Residue swaps in a minibinder against translation initiation factor IF-3

The target is translation initiation factor IF-3 from candidate-phyla bacteria.

Target sequence: MRRRRRRRPQKIEKPKAIVLANEEIRFPEIRVISDDGEMLGVMTPAKAAAIAQEKGLDVVVVNPKAEPPVAKFTDVNKFKYQQEKDRRAKKGKKVEVKGVRISIRISENDLLFKARTADKFLAQGNKVRIELLLRGRERENRSFAMQTFDRFIKAMETPVRIEQEASIQRLGLAMVVAKGDAPKEVDETEADA

Starting binder: SIKEEVLERLEEIFWELDDIVEYLEKERRENEGDEDKAEEIQEIIDELDQIMDALFDLIQRLA

The predicted pose of the binder on its target:
């Protein structure tokens, strides 16, 4: 007899959006948009369902909060699939903290390359953890380590704000930055056009 | 303890990998005039960076 493996607790997900279609629509009237985007006007759900059936489609509520609610002619299974795909895409695009590692000995060229990587992460809506690797006697010179952080931030093209100041980590120091407000136009050091 | 001894060994490995990457970055700079060679070196660096990222995350989780 095969022994069943104990299941890990799943994280409880937020309730999924309810998709109201066809006979599930209980509003007295709905505003209908045809499958080609044409506004067909306000009608009862029963009339909308009949028109959609003639086209081989379903009537699906797309904006239940409107007055009257808005519905569209579409394939309800395709709509549910696309809604779930969009929800997963939004979940995958939530703000993350992305690491960028630098050494205290980093060359100017490598610093610039990694600064562009950090710029990309911020443009994607993420935060950046700047991880300054320190070994041996390098750990003793916090002033020089802070200068290296400053060099990196100045090499970035994105205005930043510090969300978490430099803190001790096992492999060195780490600082978390996020996209800041765009500064007013500054002198020549940042206005390279 | 076992956890601390494992962490110390992983950190030693991490710094050895960092030394290798530093060597390769120097080799890439010395080969700037040969774009094919420099790109080959950079590909190795990129793969080592991915390994180091995973090792860094493991060290942080165990710490």

All structures and binding outcomes here are predictions drawn from a modelled interface, not measurements.

1. The first variant carries Trp15→Val/Arg29→Tyr in binder helix 1. Neither original residue has assignable contacts, because the starting binder cannot be placed reliably on the target. The variant underperforms in silico. Its placement is also uncertain, leaving the decline unexplained.

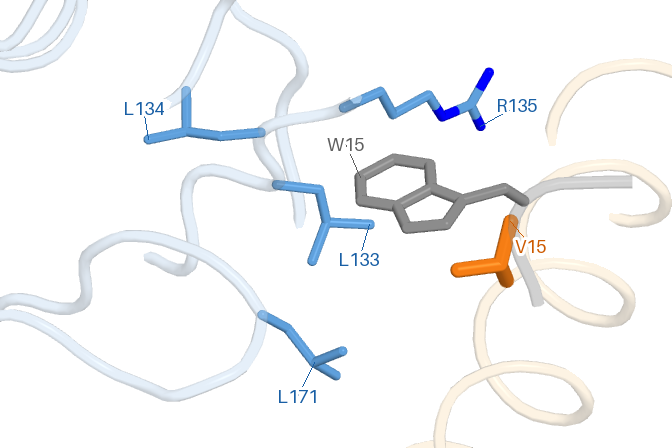
Trp15→Val near target Leu133, Arg135 and Leu171, with the old side chain gray, the new one orange and target residues blue. Throughout, dashed lines are the polar contacts of just the one model drawn; the discussion ignores those that don't recur across predictions.

2. Met52→Ala shortens a helix 2 side chain with no established partner. Predicted binding is essentially unchanged, and the binder still has no dependable position.

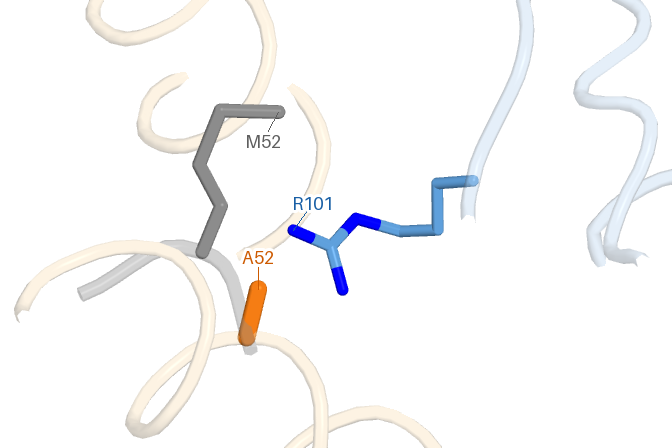
Met52→Ala beside target Arg101.

3. Ile20→Leu shifts a side-chain branch in helix 1, where contacts are likewise unknown. The variant is level with the start by the score, and its docking remains unresolved.

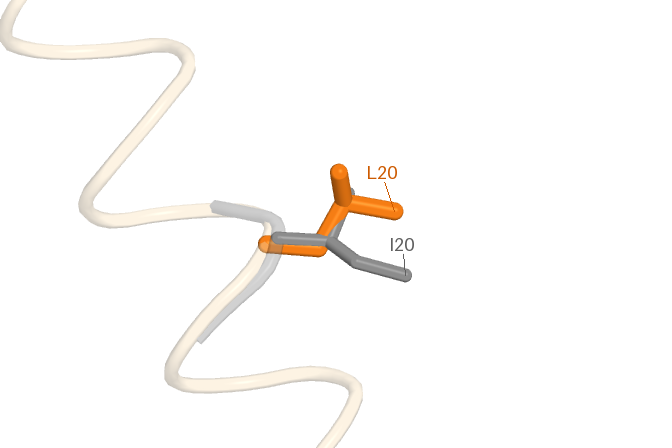
Ile20→Leu, with the old binder overlaid on the new pose and no target residue close enough to draw.

4. Glu32→Met/Asp49→Phe/Phe56→Leu alters the binder's loop and two helix 2 sites, all without known partners. By the model, binding becomes less likely. No trustworthy arrangement emerges to suggest why.

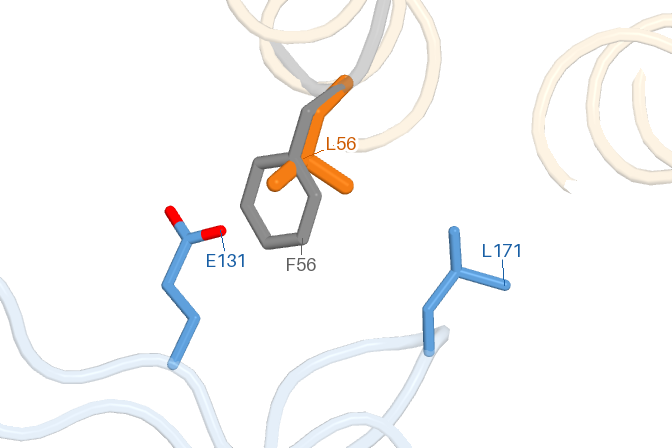
Phe56→Leu near target Glu131 and Leu171, with the old binder overlaid on the new pose.

5. Glu4→Met/Glu11→Lys replaces two helix 1 acids whose contacts are undetermined. This variant is inferior by the score, so the start remains the running best. Placement stays uncertain, although losing negative charge may be unhelpful against an arginine-rich target.

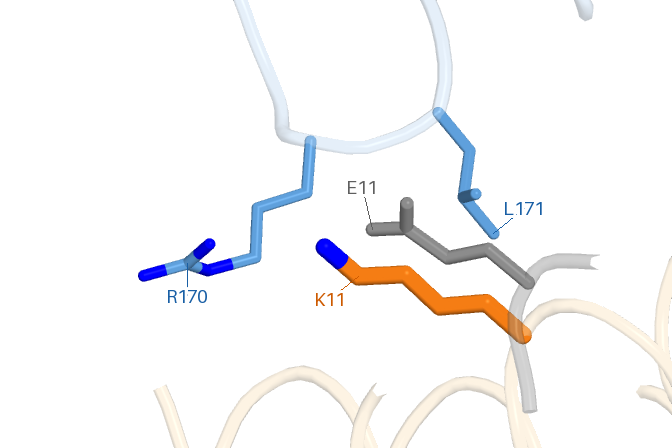
Glu11→Lys beside target Arg170 and Leu171.

6. Trp15→Tyr exchanges a helix 1 indole, with no defined partner, for a phenol. The modelled interface improves, making this the running best. Now credibly positioned, Tyr15 lies against target Leu133, Arg135 and Leu171, and hydrogen-bonds to Arg139 and the backbones of Leu134 and Leu171. The smaller ring probably fits this partly apolar patch better.

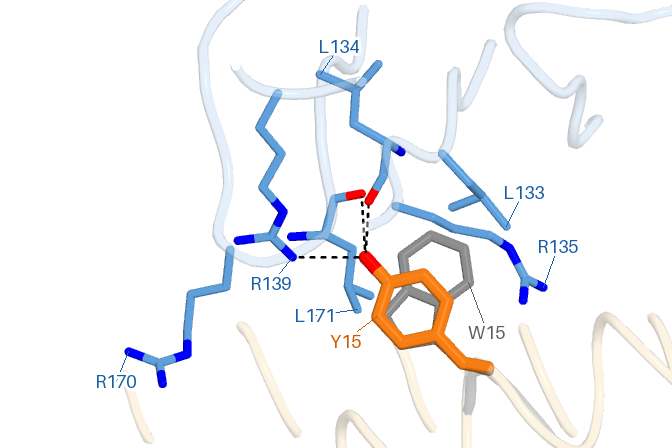
Trp15→Tyr among target Leu133, Leu134, Arg135, Arg139 and Leu171, with the old binder overlaid on the new pose.

7. Phe56→Trp/Asp57→Lys/Gln60→Asp changes helix 2, where Phe56 touches target Arg129, Glu131 and Leu171, Asp57 pairs with target Arg129, and Gln60 hydrogen-bonds to target Gln169. The combination is predicted to boost binding and is kept. Trp56 covers target Arg101, Glu131, Leu133 and Leu171 and hydrogen-bonds to Gln169, which binder Asp60 also touches. The broader ring may offset placing Lys57 near the target's like-charged Arg129, but its contribution is not isolated.

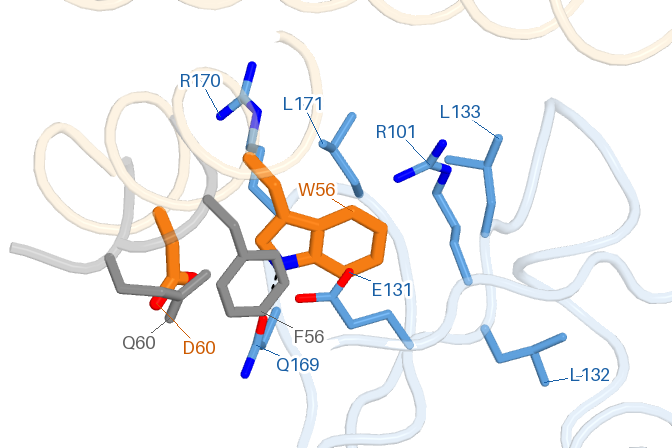
Phe56→Trp/Gln60→Asp with target Arg101, Glu131, Leu133, Gln169 and Leu171.

8. In Asp18→Glu/Gln50→His, the helix 1 aspartate touches target Leu133 and pairs with Arg135, while the helix 2 glutamine has no lasting partner. Predicted binding holds steady, and neither swap is kept. Glu18 retains the leucine contact and pairs with target Arg101 instead, apparently an even exchange of salt bridges.

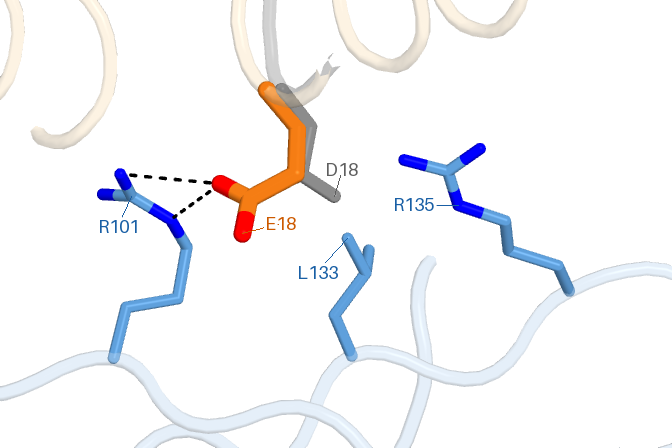
Asp18→Glu among target Arg101, Leu133 and Arg135.

9. Asp49→Asn neutralizes a helix 2 residue salt-bridged to target Arg101. The variant ties with the running best in silico and is set aside. The amide hydrogen-bonds to the same arginine, which may compensate for the lost charge.

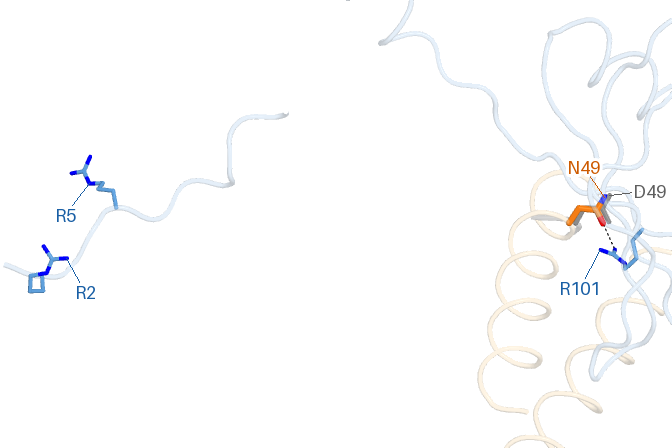
Asp49→Asn with target Arg2, Arg5 and Arg101.

10. Tyr15→Leu/Glu39→Asn/Asp46→Glu replaces two unengaged helix 2 residues and the tyrosine bonded to target Leu134 and Arg139. The modelled interface fares about the same, and the running best stands. Leu15 loses both bonds but still rests against target Leu133 and Arg135, suggesting that fit matters more here than the hydroxyl.

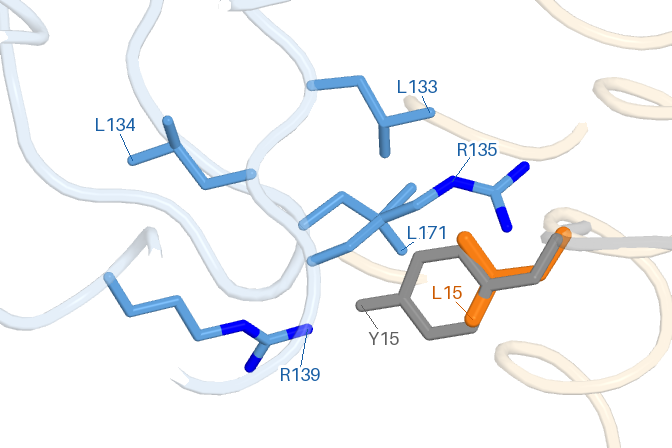
Tyr15→Leu beside target Leu133, Leu134, Arg135 and Arg139.

11. Asp46→Leu/Asp53→Thr removes two helix 2 acids. Asp46 has no persistent contact, whereas Asp53 pairs with target Arg129 but also sits near the target's negative Glu131. The variant outperforms the running best in silico and replaces it. Thr53 meets target Gly99 and hydrogen-bonds to Glu131, while Leu46 only grazes target Thr117 and Phe121. Turning repulsion into a hydrogen bond is a plausible cause, though either swap could contribute.

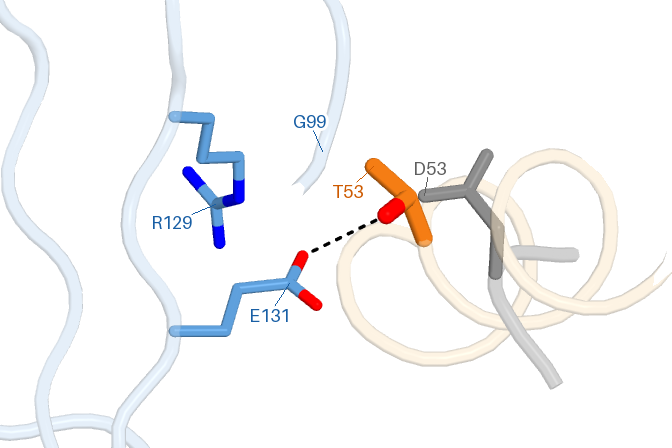
Asp53→Thr among target Gly99, Arg129 and Glu131.

12. Glu4→Phe/Glu11→Arg/Gln42→Phe replaces two glutamates paired with target Arg170 and a helix 2 glutamine lying against target Phe113. The modelled interface deteriorates. Phe42 preserves its contact, but both salt bridges disappear, as does the bond from Tyr15 to target Arg139. Lost charge complementarity is a likely cost.

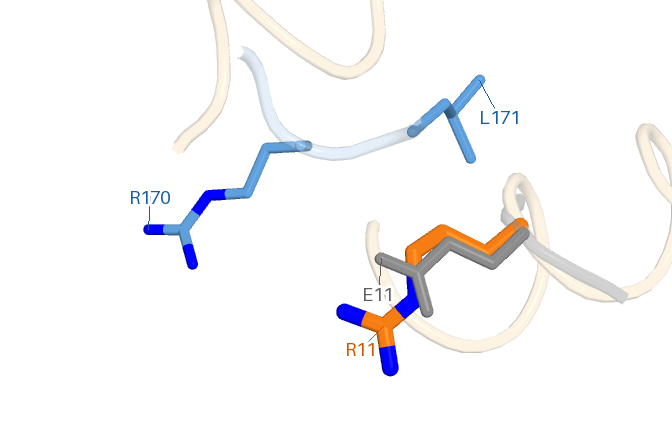
Glu11→Arg beside target Arg170 and Leu171.

13. Leu7→Ile/Phe14→Met affects helix 1, where Leu7 brushes target Arg170 and Phe14 spans target Arg101, Leu133 and Leu171. The pair is predicted to diminish binding. Ile7 engages Arg170 more fully, but Met14 reaches only Leu171, and binder residues 4, 60 and 63 lose interactions with Arg170. A flexible chain probably covers this surface less well than a flat ring.

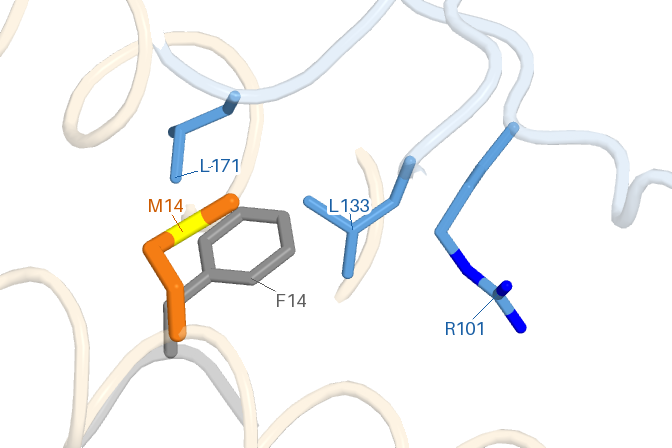
Phe14→Met against target Arg101, Leu133 and Leu171.

14. Glu4→Thr/Glu11→Thr substitutes small neutral residues for the acids paired with target Arg170. By the model, binding is about as likely as before, and the swaps are not adopted. Both salt bridges vanish, so they appear dispensable. The decline in variant 12 may therefore owe more to its added positive charge or phenylalanines.

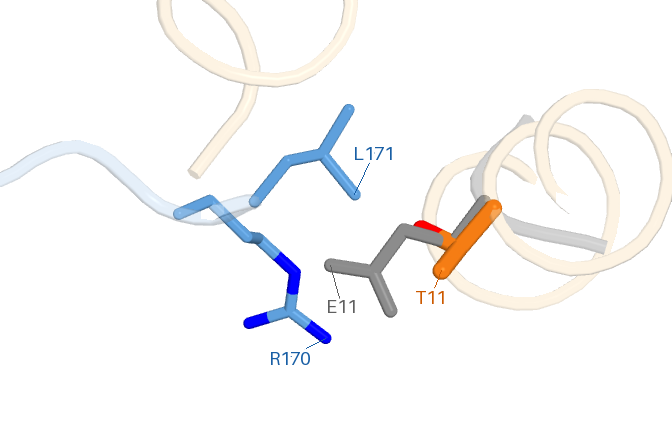
Glu11→Thr near target Arg170 and Leu171.

15. Asp18→Asn/Arg29→Lys/Gln50→Asp involves both helices. Beforehand, Asp18 pairs with target Arg101 and Arg135, Arg29 pairs with target Asp110, and Gln50 skims target Lys98. Superior by the score, this variant becomes the running best. Asp50 gains a salt bridge to Lys98, Lys29 maintains the one to Asp110, and Asn18 makes only glancing contacts. The new pair may drive the gain, but with other bridges lost, the contacts explain it incompletely.

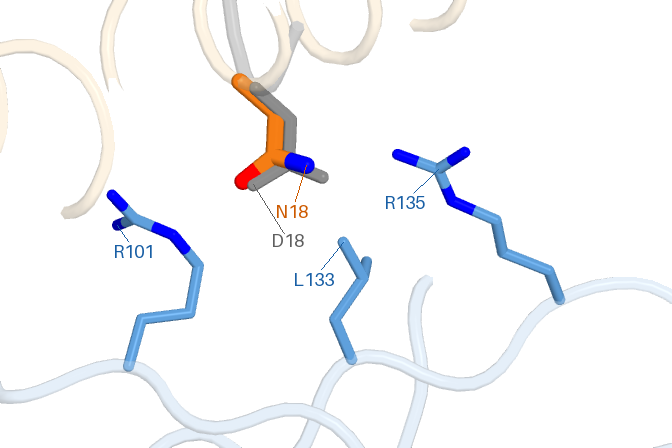
Asp18→Asn with target Arg101, Leu133 and Arg135.

16. Asp60→Asn alters a residue late in helix 2 that touches target Gln169 and hydrogen-bonds to the Arg170 backbone. Predicted binding scarcely moves, and Asp60 stays. Asparagine makes the same contacts, which suggests that they need no charge.

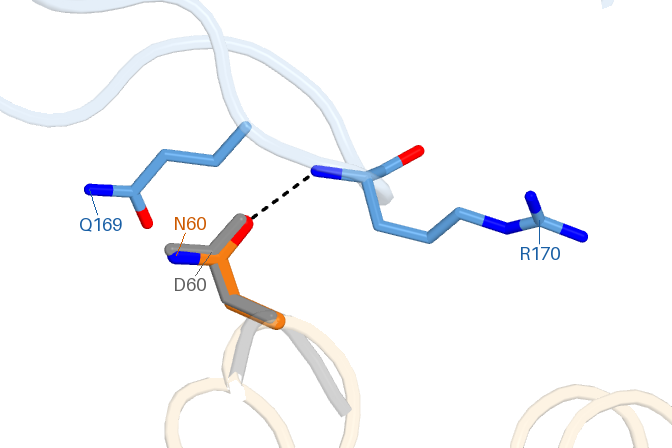
Asp60→Asn beside target Gln169 and Arg170.

17. Glu11→Asp/Glu22→Pro/Glu25→Lys changes helix 1, where Glu11 pairs with target Arg170, Glu22 has no regular partner, and Glu25 pairs with target Lys114. The modelled interface deteriorates sharply. Asp11 keeps its bridge, but Lys25 now faces a like charge, and binder Lys29 loses target Asp110. Repulsion and distortion of the helix by proline could both be responsible.

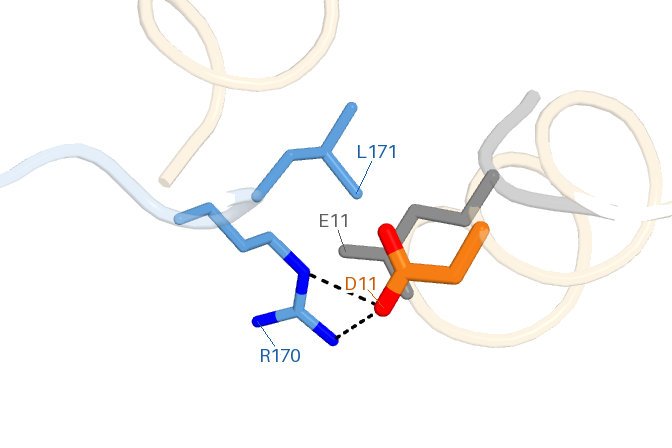
Glu11→Asp near target Arg170 and Leu171.

18. Glu22→Pro/Lys29→Pro/Asp50→Ile replaces the unpartnered glutamate and the residues paired with target Asp110 and Lys98. By the model, this variant is far less likely to bind. None of the new residues holds a target contact, and the bridge from Glu25 to target Lys114 also goes. Proline lacks the backbone NH that a helix uses, so damage to helix 1 probably compounds these losses.

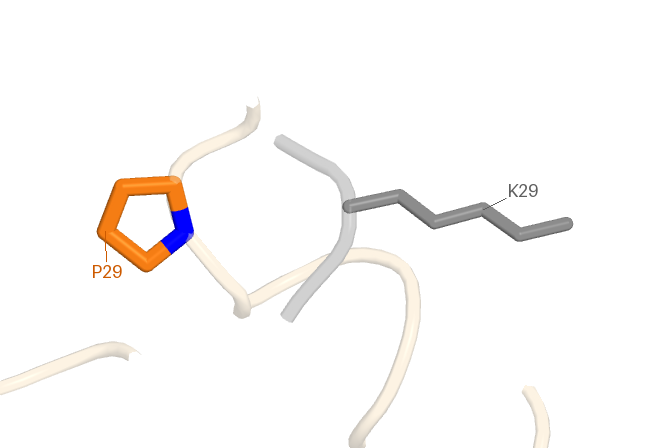
Lys29→Pro, with the old binder overlaid on the new pose and no target residue close enough to draw.

The overall best is variant 15, which has a confidently modelled interface and far outperforms the start in silico. It accumulates the swaps of variants 6, 7, 11 and 15.

Final binder: SIKEEVLERLEEIFYELNDIVEYLEKERKENEGDEDKAEEIQEIILELDDIMTALWKLIDRLA

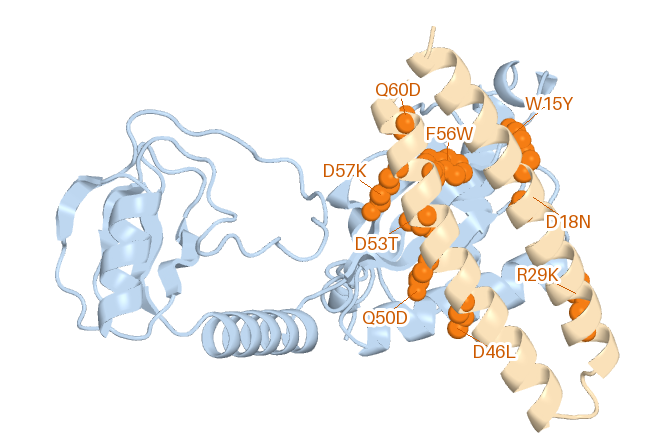
The final complex, with the target pale blue, the binder pale orange and side chains that differ from the start as orange spheres.

The predictions favor a binder that covers target Arg101, Leu133 and Leu171 with broad rings, here Phe14 and Trp56. Beside them, position 15 suits tyrosine better than tryptophan, and leucine appears tolerated. A small neutral hydrogen-bonding residue at 53 suits target Glu131, while binder positions 49 and 60 accept either aspartate or asparagine.

Around this core, the predictions favor complementary charges: binder Glu25, Lys29 and Asp50 opposite target Lys114, Asp110 and Lys98, respectively. Positions 4 and 11 can be acidic or small and polar. The features to avoid, each inferred from combined swaps, are positive charge at binder positions 11 or 25, loss of the ring at 14, and proline within helix 1.